# Side-chain swaps in a minibinder against inosine-5'-monophosphate dehydrogenase

The surface that this binder covers on inosine-5'-monophosphate dehydrogenase is a hydrophobic patch formed mainly by two helices. Acidic side chains line one edge, and an arginine and a lysine stand elsewhere on the rim.

Target sequence: MDDIDDLFVASLMTNDVKTVTPETLVETAADLMLDHEIGSVVVVDDDGALRGILTRTDFVAIVSGQKPKDQTPVSEYMTTDVQTAKGGDSIREVADRMIDAGIHHMPVVDDGEAIGMITTSDLTAYLSTVQTPSP

Starting minibinder, 92 residues: RRRRLRRRIRNFRAEQRRAVAAGRAAGLSKREAYRSFFRSFMRSLRRDDPGLSVAEVIKALLALPEDDGDDDDAAFRGTLAVFKDDDDPDFR

Modelled complex:
């Protein structure tokens, strides 16, 4: 087998994406991220529709802001202009987009609903098992 | 000050990996192992800069170039482990 051009996001993405709501407190989001060993959480509304993403970069702003972490909702700091992928997108195209945008986490959506996450770690792990990695 | 701090945090990831592994083997929880290492790292930094804040160190750690491996997630996880310890003098 070996047709990397036939690989789609749905084949590689993490299906068990961790989510919070816009009203979730930043300390709760931090606990969830530590407990699950993840670098980002997706912010969704009650219907599961994507509202934003909270990432490592957002935590720089949270630390600098010095607001009470047990009273500050993620909506105040989350990234709302989120680059997303679809399950049917090719891995090559998504990897290029992630490189060009300098991003490491991209939510996968279906009709606005967050169904997964693809990361540069997912891409690296896949390439390590299929062919010789290159720098 | 910033250049000096970047030099001092260069080994953070390797030191963290060893210390966290040792703490976990000794029975510490994941959170406690990360917190224990961060405490000793801050004390080491404060030997030369007693006024250095945790926020300054966290910002410097999160500004490091990300490696293509898994280890940059561990540094970020270390900051999450002390994220809400503002009332602890060691983590101010």
């Amino acid at each position: 087998m070996d047709d990397i051009d036939d690989l789609f996001v749905a084949s590689l993405m993490t299906n068990d994406v961790k989510t919070v709501t816009p009203e979730t407190l930043v300390e709760t989001a931090a606990d969830l991220m530590l407990d699950h060993e993840i670098g980002s959480v997706v912010v969704v509304d009650d219907d599961g529709a994507l509202r934003g993403i909270l990432t490592r970069t957002d935590f720089v702003a949270i630390v600098s802001g010095q607001k009470p972490k047990d009273q500050t909702p993620v909506s105040e700091y989350m990234t709302t202009d989120v680059q997303t992928a679809k399950g049917g997108d090719s891995i090559r195209e998504v990897a290029d987009r992630m490189i060009d945008a300098g991003i490491h986490h991209m939510p996968v959506v279906d009709d606005g609903e967050a169904i997964g996450m693809i990361t540069t770690s997912d891409l690296t792990a896949y390439l390590s098992t299929v062919q010789t990695p290159s720098p | 000050r910033r250049r000096r701090l970047r030099r001092r945090i260069r080994n953070f990831r390797a030191e963290q990996r060893r210390a966290v592994a040792a703490g976990r083997a000794a029975g510490l929880s994941k959170r406690e192992a990360y917190r224990s290492f961060f405490r000793s790292f801050m004390r080491s930094l404060r030997r030369d800069d007693p006024g250095l804040s945790v926020a300054e160190v966290i910002k410097a750690l999160l500004a490091l170039p990300e490696d293509d491996g898994d280890d940059d997630d561990a540094a970020f996880r270390g900051t999450l482990a002390v994220f809400k310890d503002d009332d602890d003098p060691d983590f101010r």

The binder lays F76 and L80 of helix 4, and F83 in the following loop, across the patch around target M33 and F59. Its helix 2 faces acidic target residues D31, D35 and E37, while helix 3 meets target R56, V60 and V63.

All structures and binding outcomes here are computed predictions, not experimental measurements. Each variant is made from, and compared with, the best design so far, called the template.

## L62M and D86N

Swapping in L62M and D86N gives a much poorer predicted binder. In the template, binder L62 on helix 3 rests against target R56 and V60, and binder D86 forms a salt bridge with target K69. Methionine is more flexible than leucine, and asparagine lacks the charge, so either swap could be responsible. The variant cannot be placed reliably on the target, which leaves its contacts unknown.

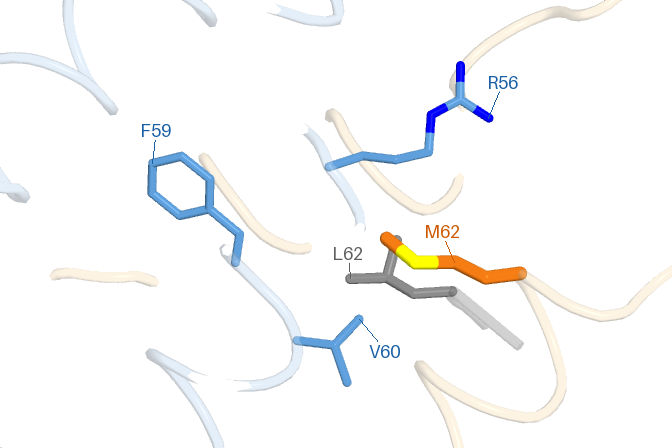
Binder L62M beside target R56, F59 and V60, with the old side chain gray, the new one orange and target residues blue. In every panel, a dashed line is a polar contact in that particular model; the text follows the consensus of the predictions, so the two can differ.

## L61M and F83N

The calculation strongly disfavors L61M with F83N. Binder L61 only grazes target R56, whereas binder F83 sits among target V26, E27, A30, F59, I62, V63 and K69. A small polar amide would fill this largely nonpolar site poorly, making F83N the likelier cause, although the pair does not isolate it.

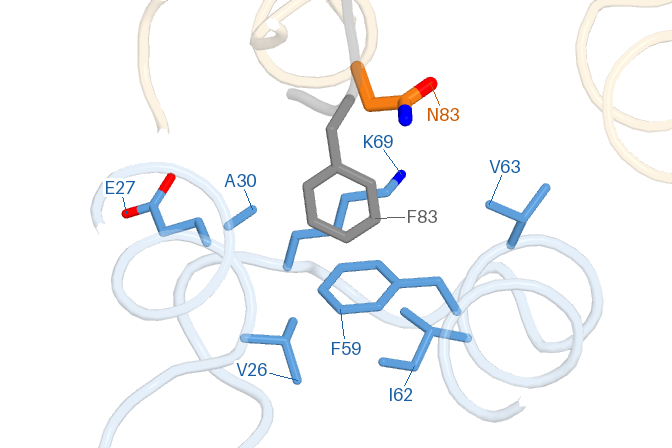
Binder F83N, overlaid on the template's pose, with target V26, A30, F59, I62 and V63.

## A55E, A81V and K84R

Together, A55E, A81V and K84R are predicted to weaken binding greatly. Binder A55 and A81 lightly brush target V63 and L34, respectively, and binder K84 pairs with target D31. Every swap adds bulk, so crowding is plausible, and valine also suits a helix less well than alanine. No dependable model of the complex emerges to separate these possibilities.

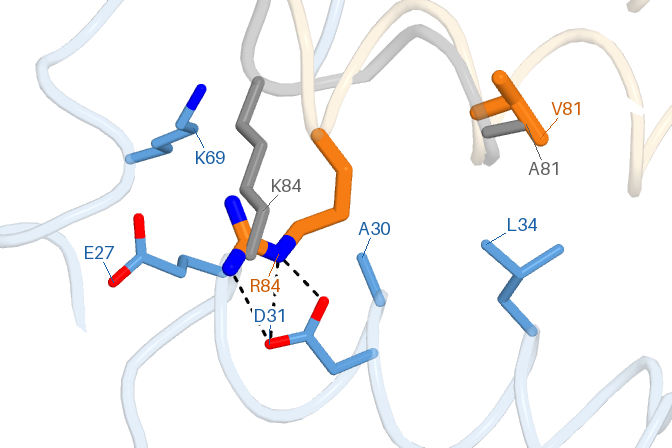
Binder K84R and A81V near target E27, A30, D31, L34 and K69.

## R31S and D86M

The variant with R31S and D86M is far inferior by the score. Binder R31 on helix 2 forms salt bridges with target D31 and D35 and leans on target L34. Serine has neither its reach nor its charge, and methionine cannot replace binder D86's ion pair with target K69. Losing attraction at separate edges of the patch may explain the result.

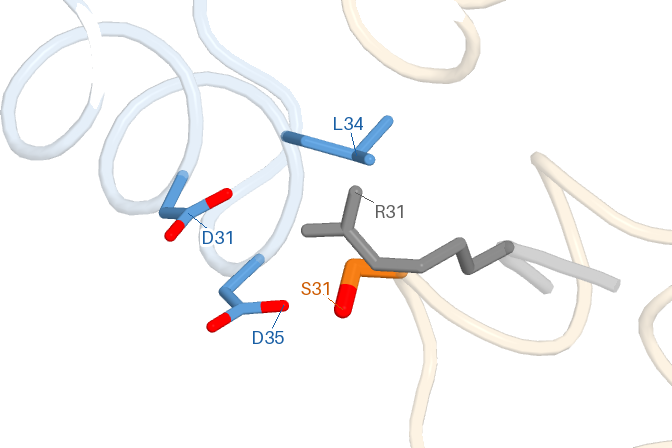
Binder R31S facing target D31, L34 and D35.

## A55S and L62Y

Combining A55S with L62Y on helix 3 is predicted to be very damaging. Serine adds a hydroxyl near target V63, while tyrosine puts a large ring where leucine meets target R56 and V60. The ring may not fit, but the variant's placement is too uncertain to show a clash.

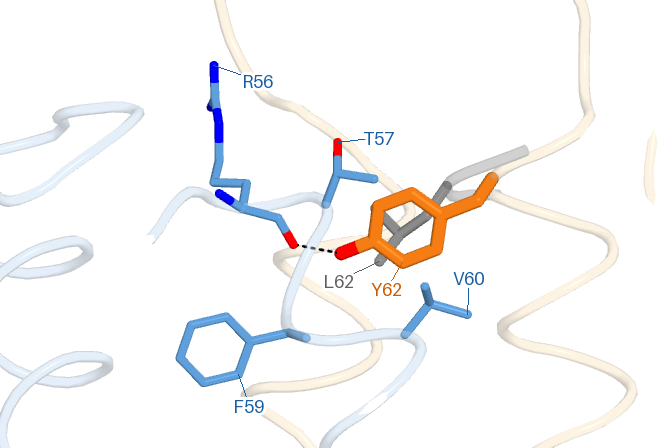
Binder L62Y with target R56, T57, F59 and V60.

## A55S, F76L and R77V

A much poorer predicted binder results from A55S, F76L and R77V. In the template, binder F76 lies against target M33, G39, R56 and F59, and binder R77 against target E37. Shortening both neighbors could leave gaps beneath helix 4. A55S appears again, however, and a cost from that serine cannot be excluded.

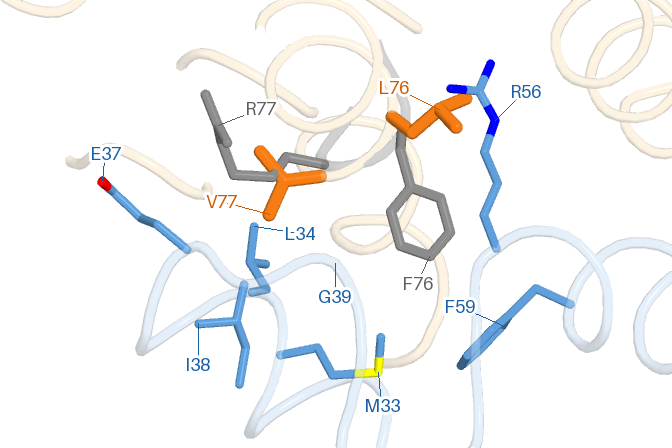
Binder F76L and R77V, overlaid on the template's pose, near target M33, E37, G39, R56 and F59.

## L64N and D68N

The loop swaps L64N and D68N are predicted to be tolerated, scoring about level with the template, which is retained. Binder L64 only skims target R56, binder D68 has no lasting partner, and neither asparagine finds one. Binder Y34 also loses its contact with target L34, with little apparent net cost. These loop side chains seem to contribute little to the interface.

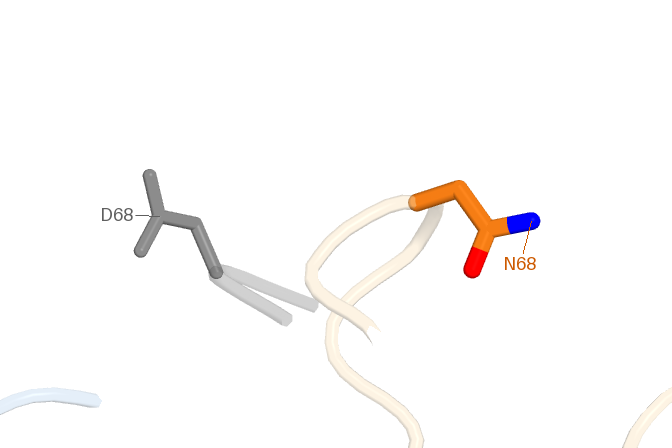
Binder D68N, with the template overlaid on the new pose and no target residue near enough to draw.

## K30R, F76W and R77W

K30R, F76W and R77W are heavily disfavored as a set. Binder K30 forms a salt bridge with target E37 and a hydrogen bond to the backbone of target D35; arginine keeps the charge but alters the geometry. Adjacent tryptophans on helix 4 may also be too bulky for the surface around target M33, E37 and G39.

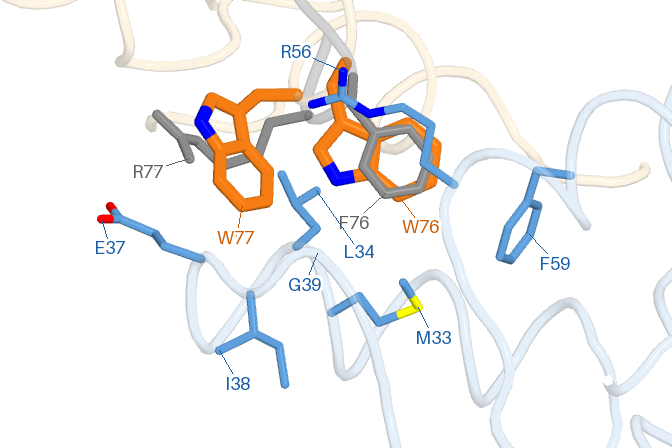
Binder F76W and R77W beside target M33, E37, G39, R56 and F59.

## K30N and D68N

Predicted binding weakens with K30N and D68N. Binder N30 makes a hydrogen bond to target E37, but the lysine's salt bridge and its bond to the target D35 backbone are gone. Binder position 68 stays free of steady contact, and binder Y34 again leaves target L34. Since both D68N and that lost contact occur in the tolerated variant, K30N is the more probable cause.

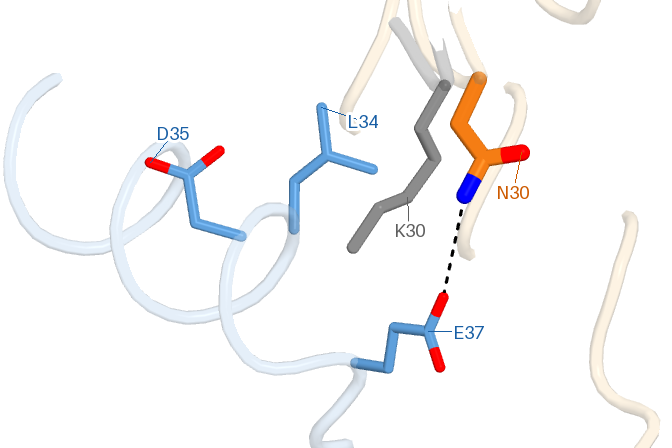
Binder K30N next to target L34, D35 and E37.

## R13D, K59I and F83Y

By the score, the combination of R13D, K59I and F83Y is greatly inferior. Binder R13 on helix 1 lies near the like-charged target R56, so aspartate looks helpful on charge alone. Any benefit may be outweighed by tyrosine's hydroxyl entering the nonpolar site around target V26, F59 and I62, or by isoleucine replacing a lysine that brushes target V60 and S64.

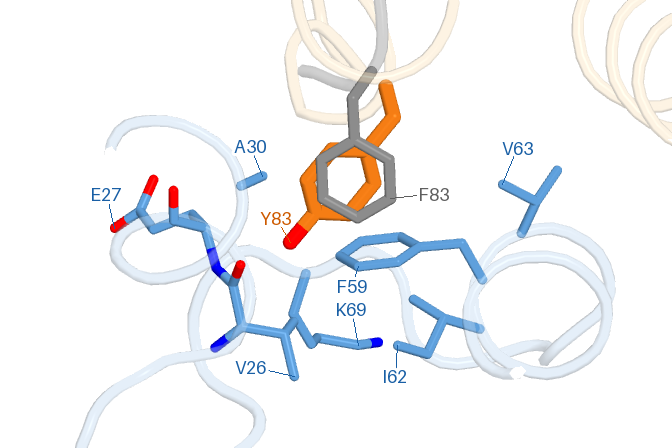
Binder F83Y among target V26, A30, F59, I62 and V63.

## K59E, E66K and D86N

The charge swaps K59E, E66K and D86N are predicted to be severely damaging. Binder loop residue E66 forms a salt bridge with target R56 and a hydrogen bond with target H104, so lysine there could turn attraction into repulsion. The reversal near target S64 and the loss of charge opposite target K69 may also contribute.

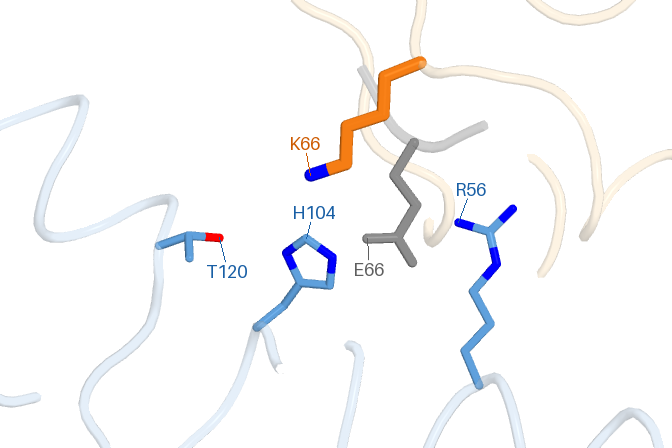
Binder E66K, overlaid on the template's pose, with target R56, H104 and T120.

## Y34S, L80W and K84N

With Y34S, L80W and K84N, the design is a far poorer predicted binder. Binder L80 nestles among target A30, M33, L34 and F59, where tryptophan may be too large. Meanwhile, serine removes the ring that covers target L34, and asparagine removes the charge that pairs with target D31.

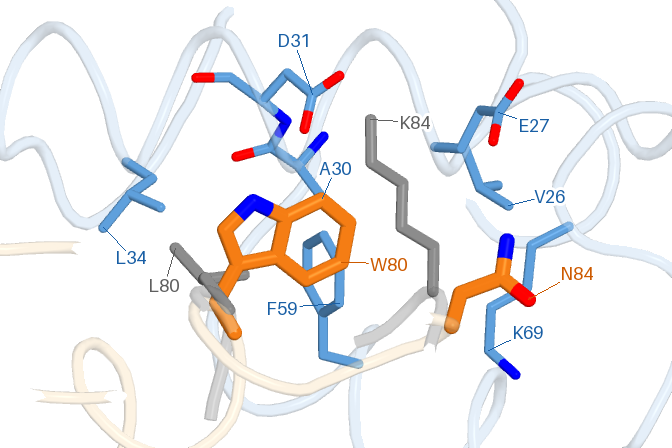
Binder L80W and K84N, overlaid on the template's pose, near target E27, A30, D31, L34 and F59.

## L62A and K84A

L62A with K84A is predicted to weaken binding sharply. Alanine probably cannot reach across target R56 and V60 as leucine does, and it cannot replace lysine's salt bridge to target D31. Every variant that changes binder L62 fares badly, though each also carries another swap.

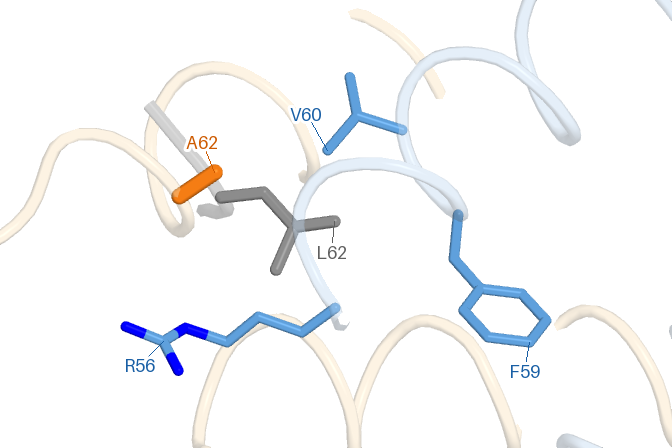
Binder L62A opposite target R56, F59 and V60.

## A55E, R77I and K84R

The calculation favors A55E, R77I and K84R, and this variant becomes the template. Binder E55 now lies against target V63 and hydrogen-bonds to target Q66. Binder I77 keeps the contact with target E37 and adds the nonpolar target I38, while binder R84 forms salt bridges with both E27 and D31 of the target.

Elsewhere, binder Y34 gains a hydrogen bond to target E37. Binder D85 takes over from D86 in pairing with target K69, although it also approaches the like-charged target D70. The earlier variant with A55E and K84R carries A81V instead of R77I, so the contrast suggests that V81 harms, I77 helps, or both.

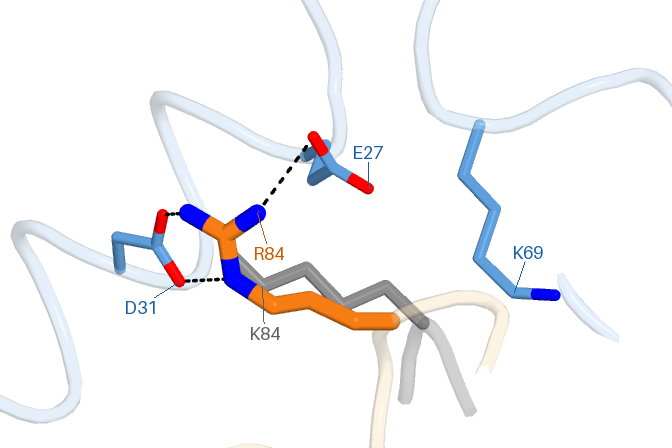
Binder K84R with target E27, D31 and K69.

## E55W and I58L

Against the new template, E55W with I58L is far inferior by the score. Both binder positions touch target V63 from helix 3. Tryptophan gives up the carboxylate that bonds to target Q66 and adds considerable bulk, while leucine moves a branch point. Either could disturb the fit, but the variant has no trustworthy bound arrangement to inspect.

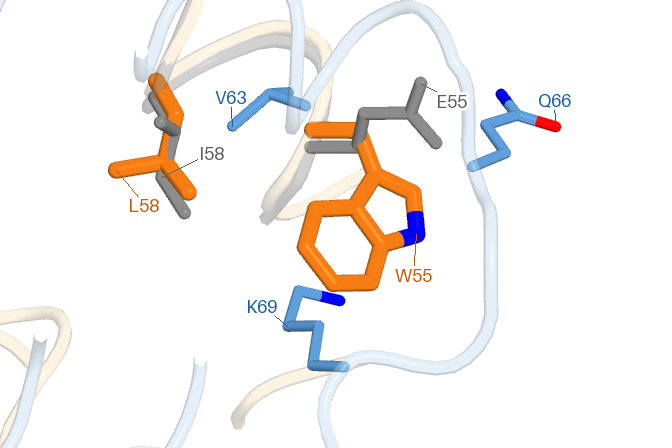
Binder E55W and I58L, overlaid on the template's pose, beside target V63, Q66 and K69.

## K30E, L64R and D73N

K30E, L64R and D73N together are predicted to be highly damaging. Glutamate at binder position 30 would face target D35 and E37, making repulsion likely. Binder L64 bonds to target R56 through a backbone hydrogen bond, so arginine there could bring like charges together too. Binder D73 has only glancing contact with target G39 and H105.

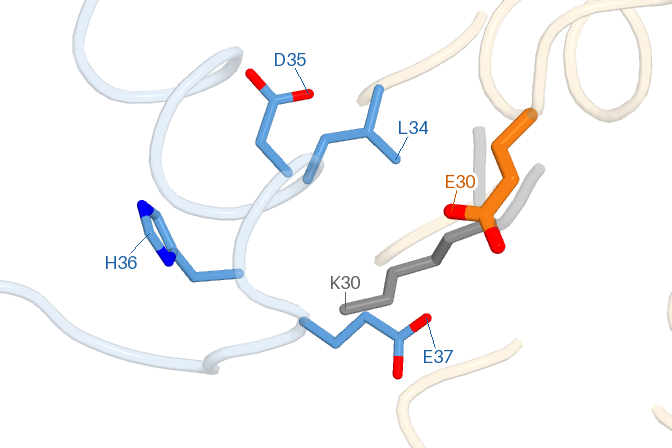
Binder K30E facing target L34, D35, H36 and E37.

## I58T and D68A

I58T with D68A gives a better predicted binder, and both swaps are carried forward. Binder T58 keeps the contact with target V63, and binder A68 just reaches target T124. Binder R31 regains a salt bridge with target D35, and binder F83 adds a backbone hydrogen bond with target K69. Binder D85 is no longer close to target D70, while binder E55 loses its contact with target V63. The swapped residues' own contacts do not explain the gain; a small resettling of the interface might.

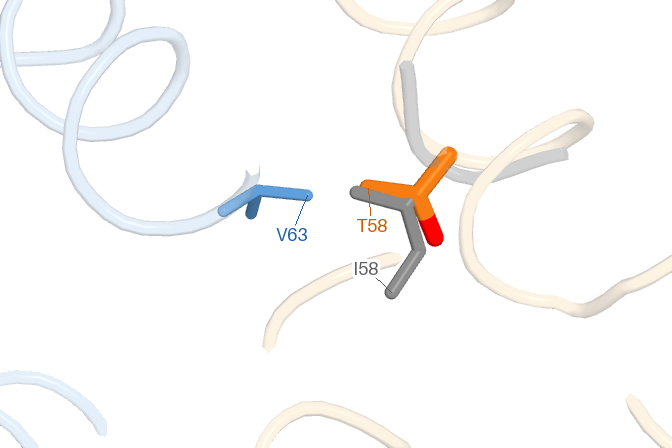
Binder I58T against target V63.

## The resulting design

The best design overall carries A55E, I58T, D68A, R77I and K84R. It is a far better predicted binder than the start, and its interface is modelled with confidence.

Final sequence: RRRRLRRRIRNFRAEQRRAVAAGRAAGLSKREAYRSFFRSFMRSLRRDDPGLSVEEVTKALLALPEDAGDDDDAAFIGTLAVFRDDDDPDFR

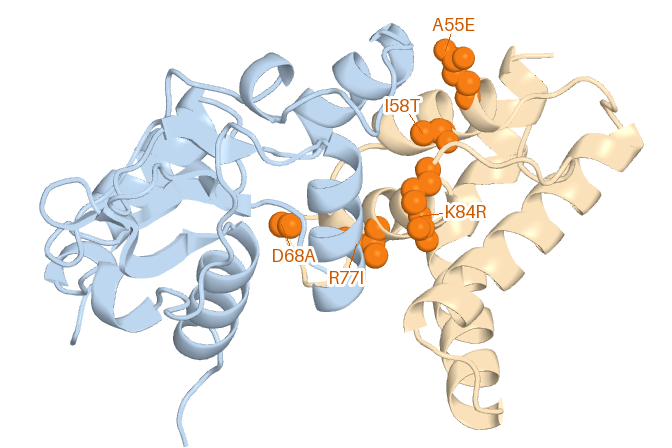
The whole final complex, with the target pale blue, the binder pale orange and side chains that differ from the start as orange spheres.

## What this target wants from a binder

The predictions favor a closely fitted hydrophobic center: binder F76, L80 and F83 around target F59, supported by binder L62 on target V60 and binder I77 beside target I38. Variants that enlarge, shrink or add polarity at binder positions 62, 76, 80 or 83 are all strongly disfavored. Because swaps always come in groups, the preference at any single position remains an inference.

Around that center, the predictions favor complementary charge. Binder K30, R31 and R84 face the target's acidic edge, while binder E66 and D85 pair with target R56 and K69. Threonine suits binder position 58 beside target V63, glutamate at binder position 55 belongs to a favored set, and binder position 68 accepts a neutral residue. The calculations argue against removing or reversing the paired charges, and against forcing tryptophan into the contact face.